Minibinder design against an archaeal AbrB/MazE/SpoVT family domain

This site asked a small helical protein to cover two kinds of chemistry at once: a greasy helix presenting valine, leucine and tryptophan, and neighbouring strands where nonpolar side chains mingle with arginine and glutamine. The target was an AbrB/MazE/SpoVT family DNA-binding domain-containing protein from a Candidatus Bathyarchaeota archaeon. All structures and outcomes here came from model predictions, not from experiments.

Target sequence: MPMLRDEKFLARLQRGNRIQVPVLIMWKHKLNAGEVLRVRVWSSEAHTGESFYVRLSKDGRFRVPKIVVEELELEPGTVLGCTLYSETAEGE

Starting binder, 65 residues: QLKIYDFKEKDLKIIEQIDSYFNKKEYKKAEKYIEKVLKEGVENPDLRADLIEMKSYVKEIIKEQ

Predicted starting complex, target first:
Amino acid sequence: MPMLRDEKFLARLQRGNRIQVPVLIMWKHKLNAGEVLRVRVWSSEAHTGESFYVRLSKDGRFRVPKIVVEELELEPGTVLGCTLYSETAEGE
Amino acid sequence: QLKIYDFKEKDLKIIEQIDSYFNKKEYKKAEKYIEKVLKEGVENPDLRADLIEMKSYVKEIIKEQ
């Protein structure tokens, strides 16, 4: 269970199963391209969520894994809840 | 399980518009938009706090240009 502060936001699933991390969050947490993050996405329709690791692209997007897209029955345009978890060197 | 019901569709639209202005480097438009949104009211307190801080940041970007 993560003990670190989490950042929650809404995101719209884009084509290619990508999600844009808001600039506000990128700025607040000094996130950069190439960083690996742990993310949780949550679907109200499916009443469930999944966690996974992603690598941020140059434009601040990440791809939702195919298995998660299938589990949550996601389509482009779907609005999801997202949580980013802060990672620290000591446990992550 | 973390809940996200504090965020609404209108909050997402605000975030998406700010992302658009920043990606296009239209910082004066971003500042004006943030001011407008804060004046109209933001129900989500976390978003409102972030927008206040971001407004200050955008002002510094503009001054550096």

Initially, the binder's Ile4, Phe7 and Leu12 gathered around target Leu10, and its Glu16 paired with target Arg12. Binder Ile15, Asp19 and Phe22 met target Pro22 and Val23, while the binder's third helix lay against target Val23, Leu24, Trp27 and Lys28. Each variant was made from the running best and compared with it, and its edits were carried forward only if it took over that role.

With Lys3Asn/Asp19Ser/Asn23Tyr, the modelled interface deteriorated sharply. Binder Asp19 had rested on target Pro22 and Val23 and hydrogen-bonded to the Val23 backbone, whereas Asn23 only grazed target Gln20 and Lys3 had no regular partner. The variant could not be placed reliably on the target, so the loss could not be traced to one edit.

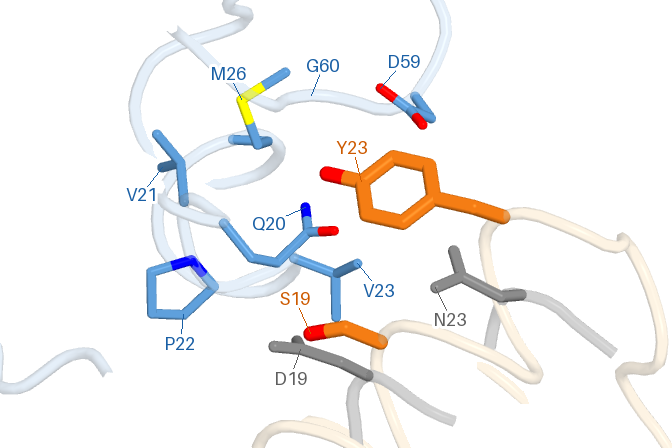
Asp19Ser and Asn23Tyr near target Gln20, Pro22, Val23 and Asp59, with old side chains in gray, new ones in orange and target residues in blue. In every panel, a dashed line is a polar contact in that particular model; the text follows the consensus of the predictions, so the two can differ.

Phe7Met/Glu16Asp/Leu47Tyr made the modelled interaction much weaker. Phe7, in the binder's opening loop, had leaned on target Leu10, and Leu47 had no lasting contact. Aspartate keeps the charge of Glu16 but is one carbon shorter, so it may have struggled to reach target Arg12. No dependable pose emerged to check this.

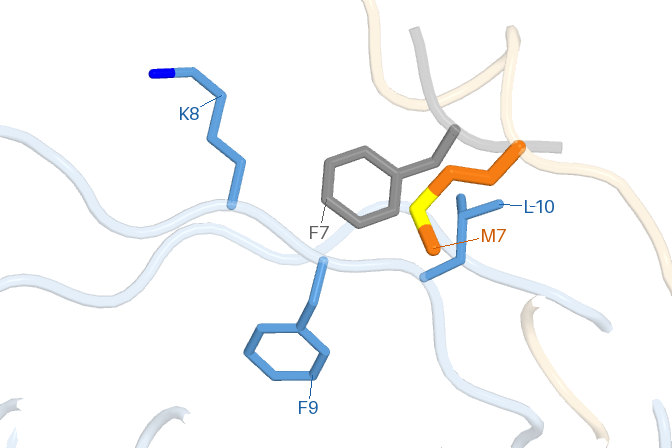
Phe7Met beside target Lys8, Phe9 and Leu10.

Ile4Tyr/Ile18Val left predicted affinity about level, and the starting design remained the running best. Binder Ile4 had touched target Leu10 and Gly81, while the larger tyrosine lay along target Lys8, Phe9 and Leu10, apparently an even trade. Binder position 18 stayed out of steady contact with either side chain.

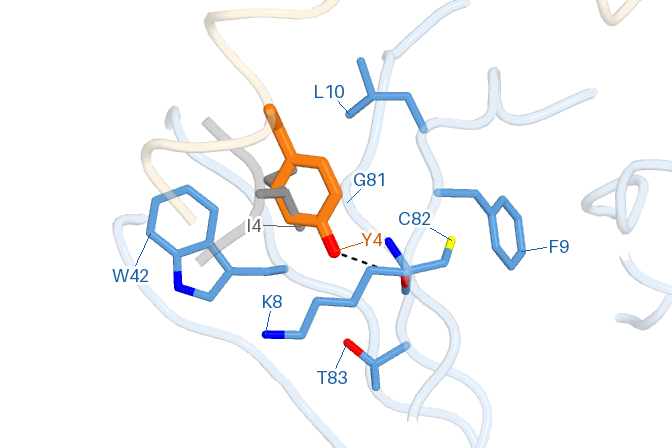
Ile4Tyr with target Lys8, Phe9, Leu10 and Gly81 among the surrounding residues.

Predicted affinity fell with Leu12Val/Met54Ile. Binder Leu12 had nestled against target Leu10, Arg12 and Val79, and Met54 in the third helix had covered target Val23 and Leu24. Both replacements are shorter, branch next to the backbone and suit helices less well. Either could have spoiled the fit, but the variant's position was too uncertain to tell.

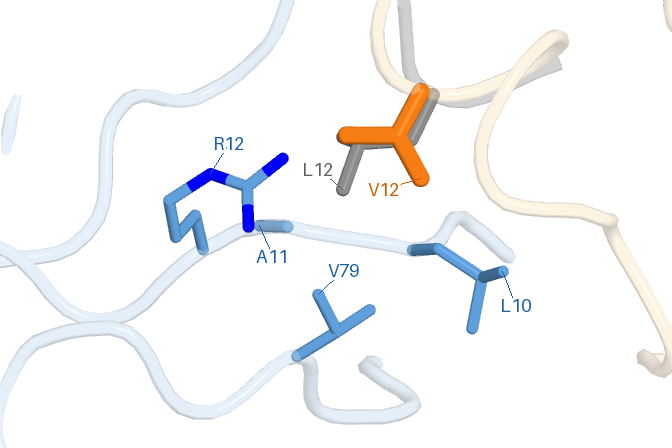
Leu12Val near target Leu10, Ala11, Arg12 and Val79.

Glu16Leu/Asp50Asn/Glu53Gln brought a steep fall in predicted affinity. Binder Glu16 and Asp50 had formed salt bridges with target Arg12 and Lys28 respectively, and Glu53 had lain against target Trp27. Removing three negative charges from a face that meets basic residues was a plausible cause, although no trustworthy pose was obtained.

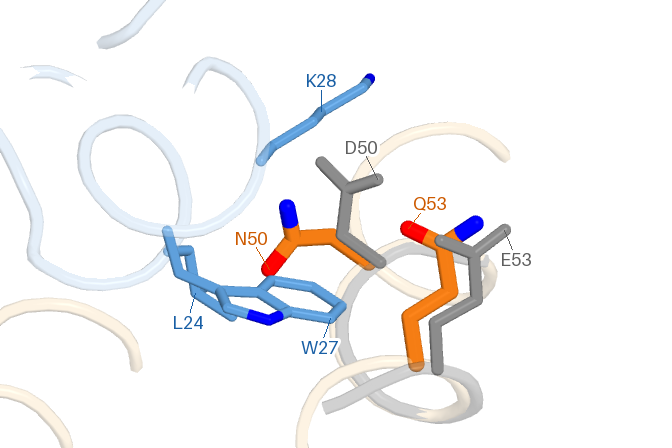
Asp50Asn and Glu53Gln by target Leu24, Trp27 and Lys28, with the variant laid onto the earlier design's pose.

Under Asp19Asn/Phe22Tyr, the modelled interaction grew weaker. Both original side chains sat in the binder's first helix against target Val23. The edits neutralised one and added a hydroxyl to the other, which could be costly beside a nonpolar surface. The binding arrangement was unresolved, leaving that explanation tentative.

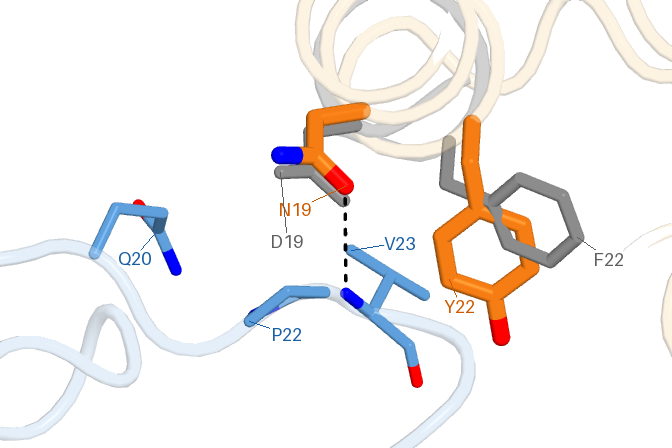
Asp19Asn and Phe22Tyr beside target Gln20, Pro22 and Val23.

Gln1Ser/Phe7Met/Asn23Tyr improved the modelled interface and became the running best. Where binder Asn23 had just brushed target Gln20, tyrosine lay against target Gln20, Val23 and Asp59 and hydrogen-bonded to Gln20 and the Asp59 backbone. A ring with a polar tip suits such a mixed surface. Binder Ser1 also gained a hydrogen bond to target Glu7, and Met7 preserved the contact with target Leu10. The tyrosine was the most visible change, but it was not isolated, and both it and Met7 had appeared earlier in much weaker combinations.

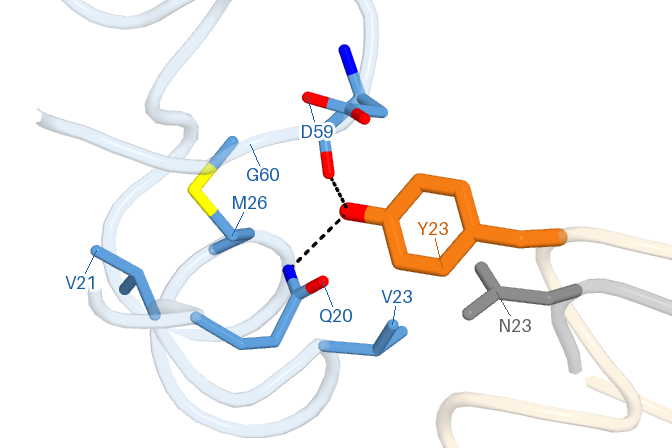
Asn23Tyr among target Gln20, Val21, Val23, Met26, Asp59 and Gly60.

The modelled interface deteriorated badly with Glu16Arg/Glu53Gln/Tyr57Gly. Arginine put a positive charge where binder Glu16 had paired with target Arg12. Binder Glu53 and Tyr57 had both touched target Trp27, and glycine offers no side chain to cover an indole and tends to loosen helices. These were likely liabilities, though no credible pose was available to separate them.

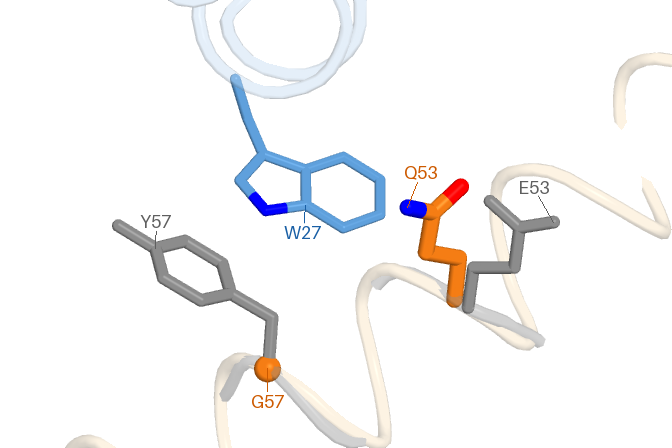
Glu53Gln and Tyr57Gly near target Trp27, with the variant superimposed on the earlier design's pose.

Asp19Ser/Glu53Asp lowered predicted affinity. Binder Ser19 retained the hydrogen bond to the target's Val23 backbone and touched target Gln20 instead of Pro22, while Asp53 still reached target Trp27. Elsewhere, binder Tyr23 exchanged its bond to the target's Asp59 backbone for contact with Gly60, and Ile4 left target Gly81. These small shifts did not identify the edit responsible.

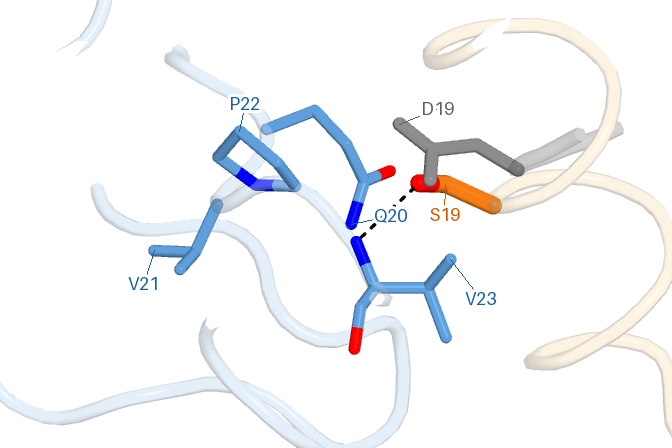
Asp19Ser alongside target Gln20, Val21, Pro22 and Val23.

After Leu2Tyr/Ile4Thr, the modelled interaction was essentially unchanged, and the running best stood. Binder Ile4 had contacted target Lys8, Leu10 and Gly81, but threonine merely skimmed Lys8. Binder position 2 went from faint contact with target Glu7, Lys8 and Phe9 to equally faint contact with Asp6. The isoleucine's packing therefore seemed dispensable in this design.

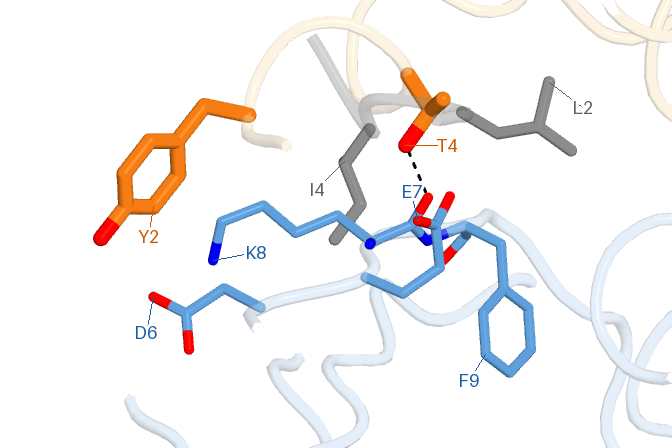
Ile4Thr and Leu2Tyr near target Asp6, Glu7, Lys8 and Phe9, with the old binder laid onto the new pose.

Glu9Ala/Phe22Arg/Tyr23Ile sent predicted affinity far down. Alanine could not replace the salt bridge from binder Glu9 to target Arg12, and isoleucine lacked the hydroxyl and reach of Tyr23. Arginine brought charge to where Phe22 had covered target Val23. Any of these might have mattered, and the variant had no convincing placement.

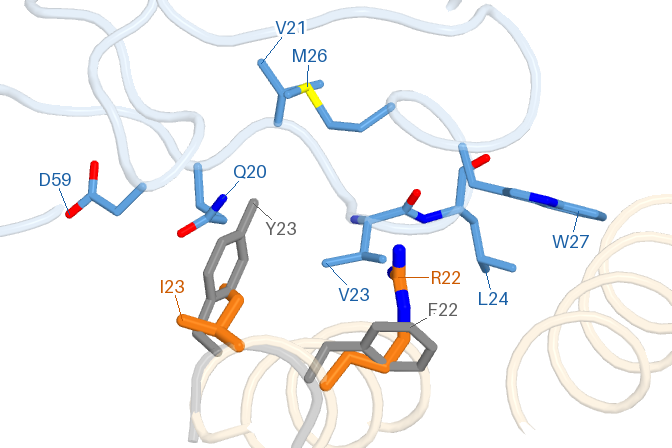
Tyr23Ile and Phe22Arg near target Gln20, Val23, Trp27 and Asp59, with the variant laid onto the earlier design's pose.

With Ile4Tyr/Phe22Val/Tyr57Arg, the modelled interaction became stronger, giving a new running best. Binder Val22 touched target Trp27 as well as Val23, and Arg57 took over the tyrosine's contact with Trp27, a reasonable pairing because arginine can lie flat on aromatic rings. Binder Asp50 and Glu53 now met target Leu24, although Glu53 left Trp27, and binder Ile15 and Met54 lost target Pro22 and Val23 respectively. Tyr4 kept none of the isoleucine's steady contacts. The gain may thus have come from reseating against the target helix, without any one edit being proven responsible.

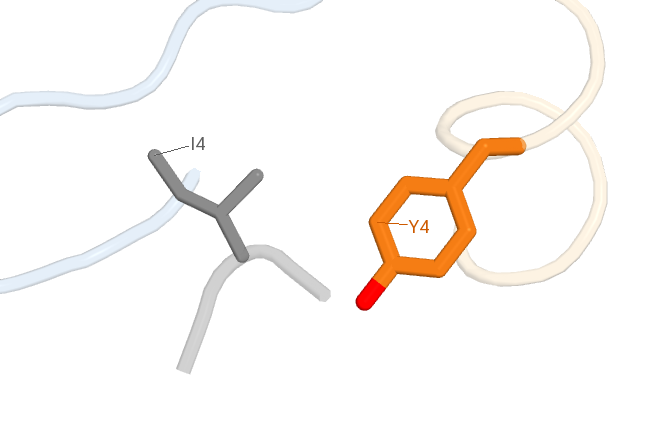
Ile4Tyr with the old binder laid onto the new pose and no target residue near enough to be drawn.

Leu2Phe/Tyr5His/Glu53Gln weakened the modelled interaction. Binder Gln53 stayed on target Leu24 but could not keep the salt bridge that Glu53 now made with target Lys28. His5 gave up the tyrosine's contact with target Leu10, and Phe2 only brushed that strand. The new ring probably offered too little to offset these losses.

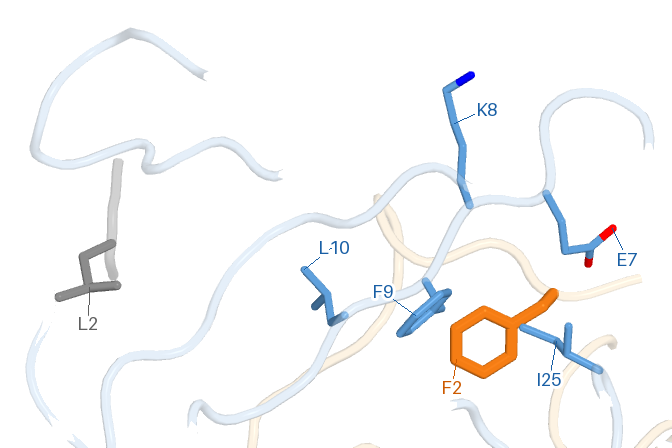
Leu2Phe near target Lys8, Phe9, Leu10 and Ile25, with the old binder laid onto the new pose.

Predicted affinity dropped heavily with Glu9Met/Leu12Val/Glu53Leu. Binder Met9 touched target Val79 in place of pairing with Arg12, and Leu53 kept target Leu24 but lost the bridge to Lys28. Binder Val12 reached only target Leu10, where leucine had spanned Ala11, Arg12 and Val79. The added nonpolar surface apparently could not compensate for two lost ion pairs and thinner packing.

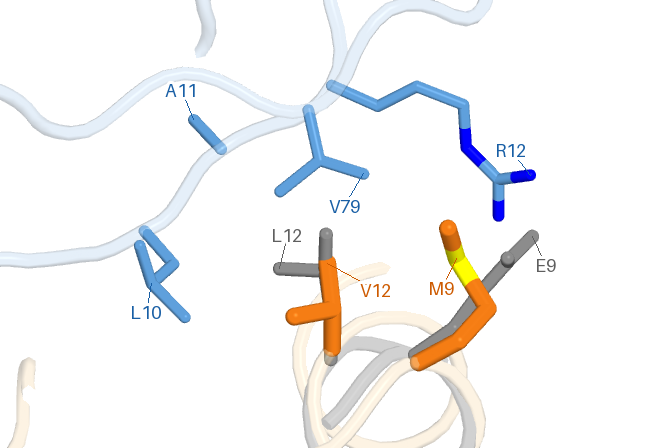
Leu12Val and Glu9Met beside target Leu10, Ala11, Arg12 and Val79.

Ser1Asn/Glu9Gln/Glu53Leu also saw the modelled interface deteriorate. The same two salt bridges vanished, leaving binder Gln9 in marginal contact with target Arg12 and Val79, and Leu53 hardly meeting target Leu24. Binder position 1 had no steady partner before or after. Leu12 was retained and the decline was smaller than in the previous variant, consistent with its packing being useful.

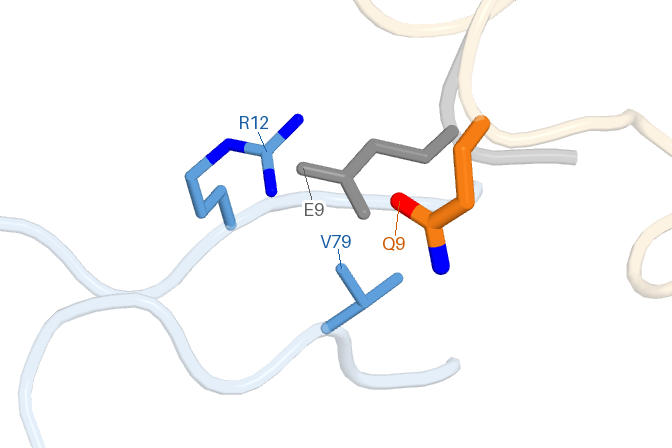
Glu9Gln next to target Arg12 and Val79.

Predicted affinity rose with Asp19Ser/Glu35Asp, which became the running best. Binder Ser19 kept the packing and backbone hydrogen bond with target Val23 but released Pro22, while position 35 in the second helix remained without steady contact. Binder Leu2 settled onto target Phe9 and Leu10, and Lys3 formed a backbone-to-backbone hydrogen bond with target Lys8. The gain came despite losing the bonds from binder Tyr23 to the target's Asp59 backbone and from Glu53 to target Lys28. Strand pairing may explain it, though how the edits promoted this was unclear. Ser19 had featured in two weaker variants, so any benefit probably depended on context.

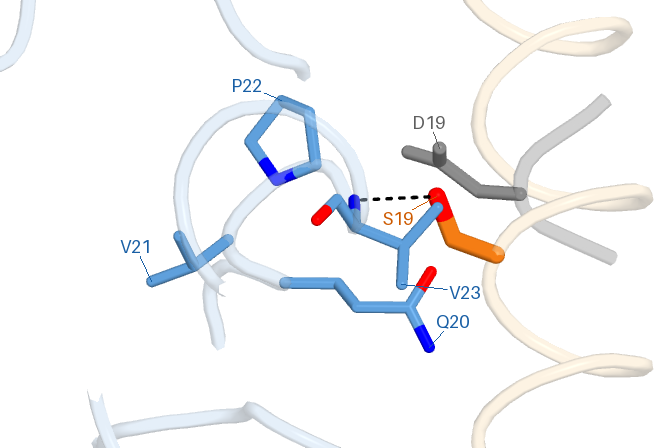
Asp19Ser facing target Gln20, Val21, Pro22 and Val23.

The modelled interaction was weaker with Leu12Ile/Ser19Thr. Binder Ile12 traded target Arg12 for Leu10 while keeping Ala11 and Val79, and Thr19 retained the bond to the target's Val23 backbone and added contact with Gln20. Binder Glu53 even regained its bridge to target Lys28. However, binder Leu2 and Lys3 left target Phe9, and the backbone bond to target Lys8 disappeared, suggesting that the loop's grip counted for more.

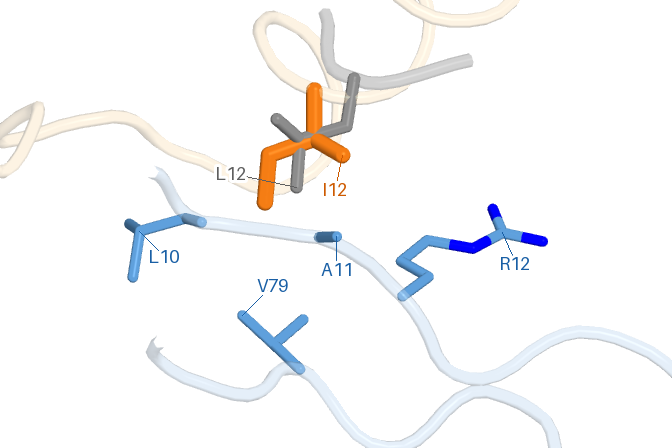
Leu12Ile among target Leu10, Ala11, Arg12 and Val79.

Leu2Tyr/Met7Tyr/Leu12Val reduced predicted affinity. Binder Tyr2 held only target Lys8, where leucine had also covered Phe9 and Leu10, and Tyr7 scarcely reached Leu10 from a position previously without steady contact. Binder Val12 touched target Leu10 and Ala11 but lost Arg12 and Val79. Binder Lys3 lost its backbone bonds to both target Lys8 and Leu10, again linking a weaker prediction with a loosened loop.

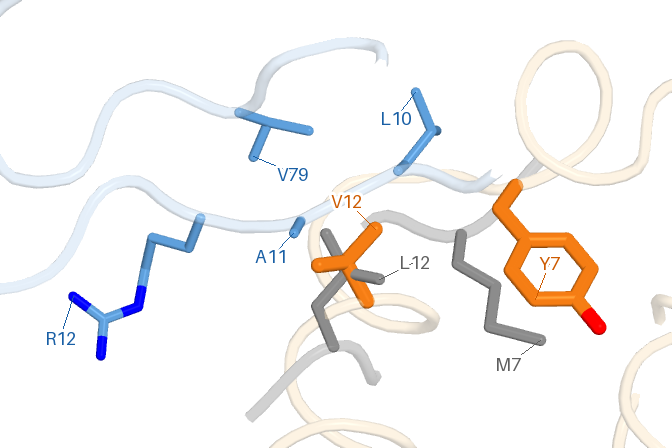
Leu12Val and Met7Tyr near target Leu10, Ala11, Arg12 and Val79.

The best design overall was the variant that introduced Asp19Ser/Glu35Asp. It carried Gln1Ser/Ile4Tyr/Phe7Met/Asp19Ser/Phe22Val/Asn23Tyr/Glu35Asp/Tyr57Arg relative to the start, and its confidently modelled interface was far improved.

Final binder sequence: SLKYYDMKEKDLKIIEQISSYVYKKEYKKAEKYIDKVLKEGVENPDLRADLIEMKSRVKEIIKEQ

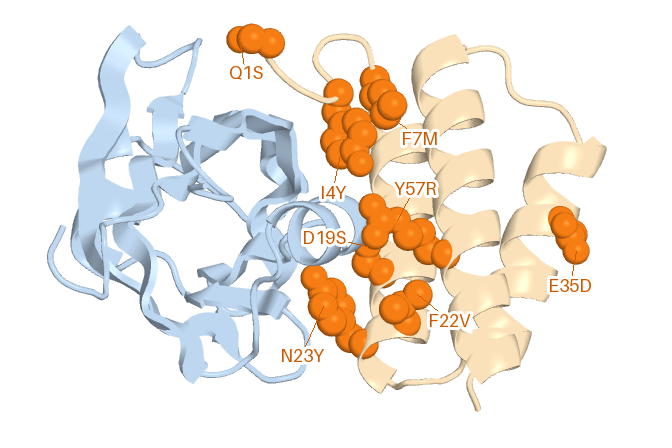
The whole final complex, with the target in pale blue, the binder in pale orange and side chains that differ from the start as orange spheres.

Along the target's strands, the predictions favored a binder loop with Leu2 against target Lys8, Phe9 and Leu10 and the Lys3 backbone paired with the strand, while position 4 was more permissive. They also favored leucine at binder position 12, over target Ala11, Arg12 and Val79, with glutamates at 9 and 16 pairing with Arg12. Around the target helix, the favored binder had a small hydrogen-bonding serine at 19, a compact nonpolar valine at 22 and a tyrosine at 23 reaching from target Val23 toward Gln20 and Asp59. Binder Asp50, Glu53 and Met54 covered target Leu24, and Arg57 and Ile61 covered target Trp27.

The predictions disfavored valine or isoleucine at binder position 12, tyrosine or arginine at 22, and every replacement tried for Glu9, Glu16 or Glu53, even though the last did not always form a salt bridge. Because edits always came in groups, these preferences were inferred from combinations rather than established one residue at a time.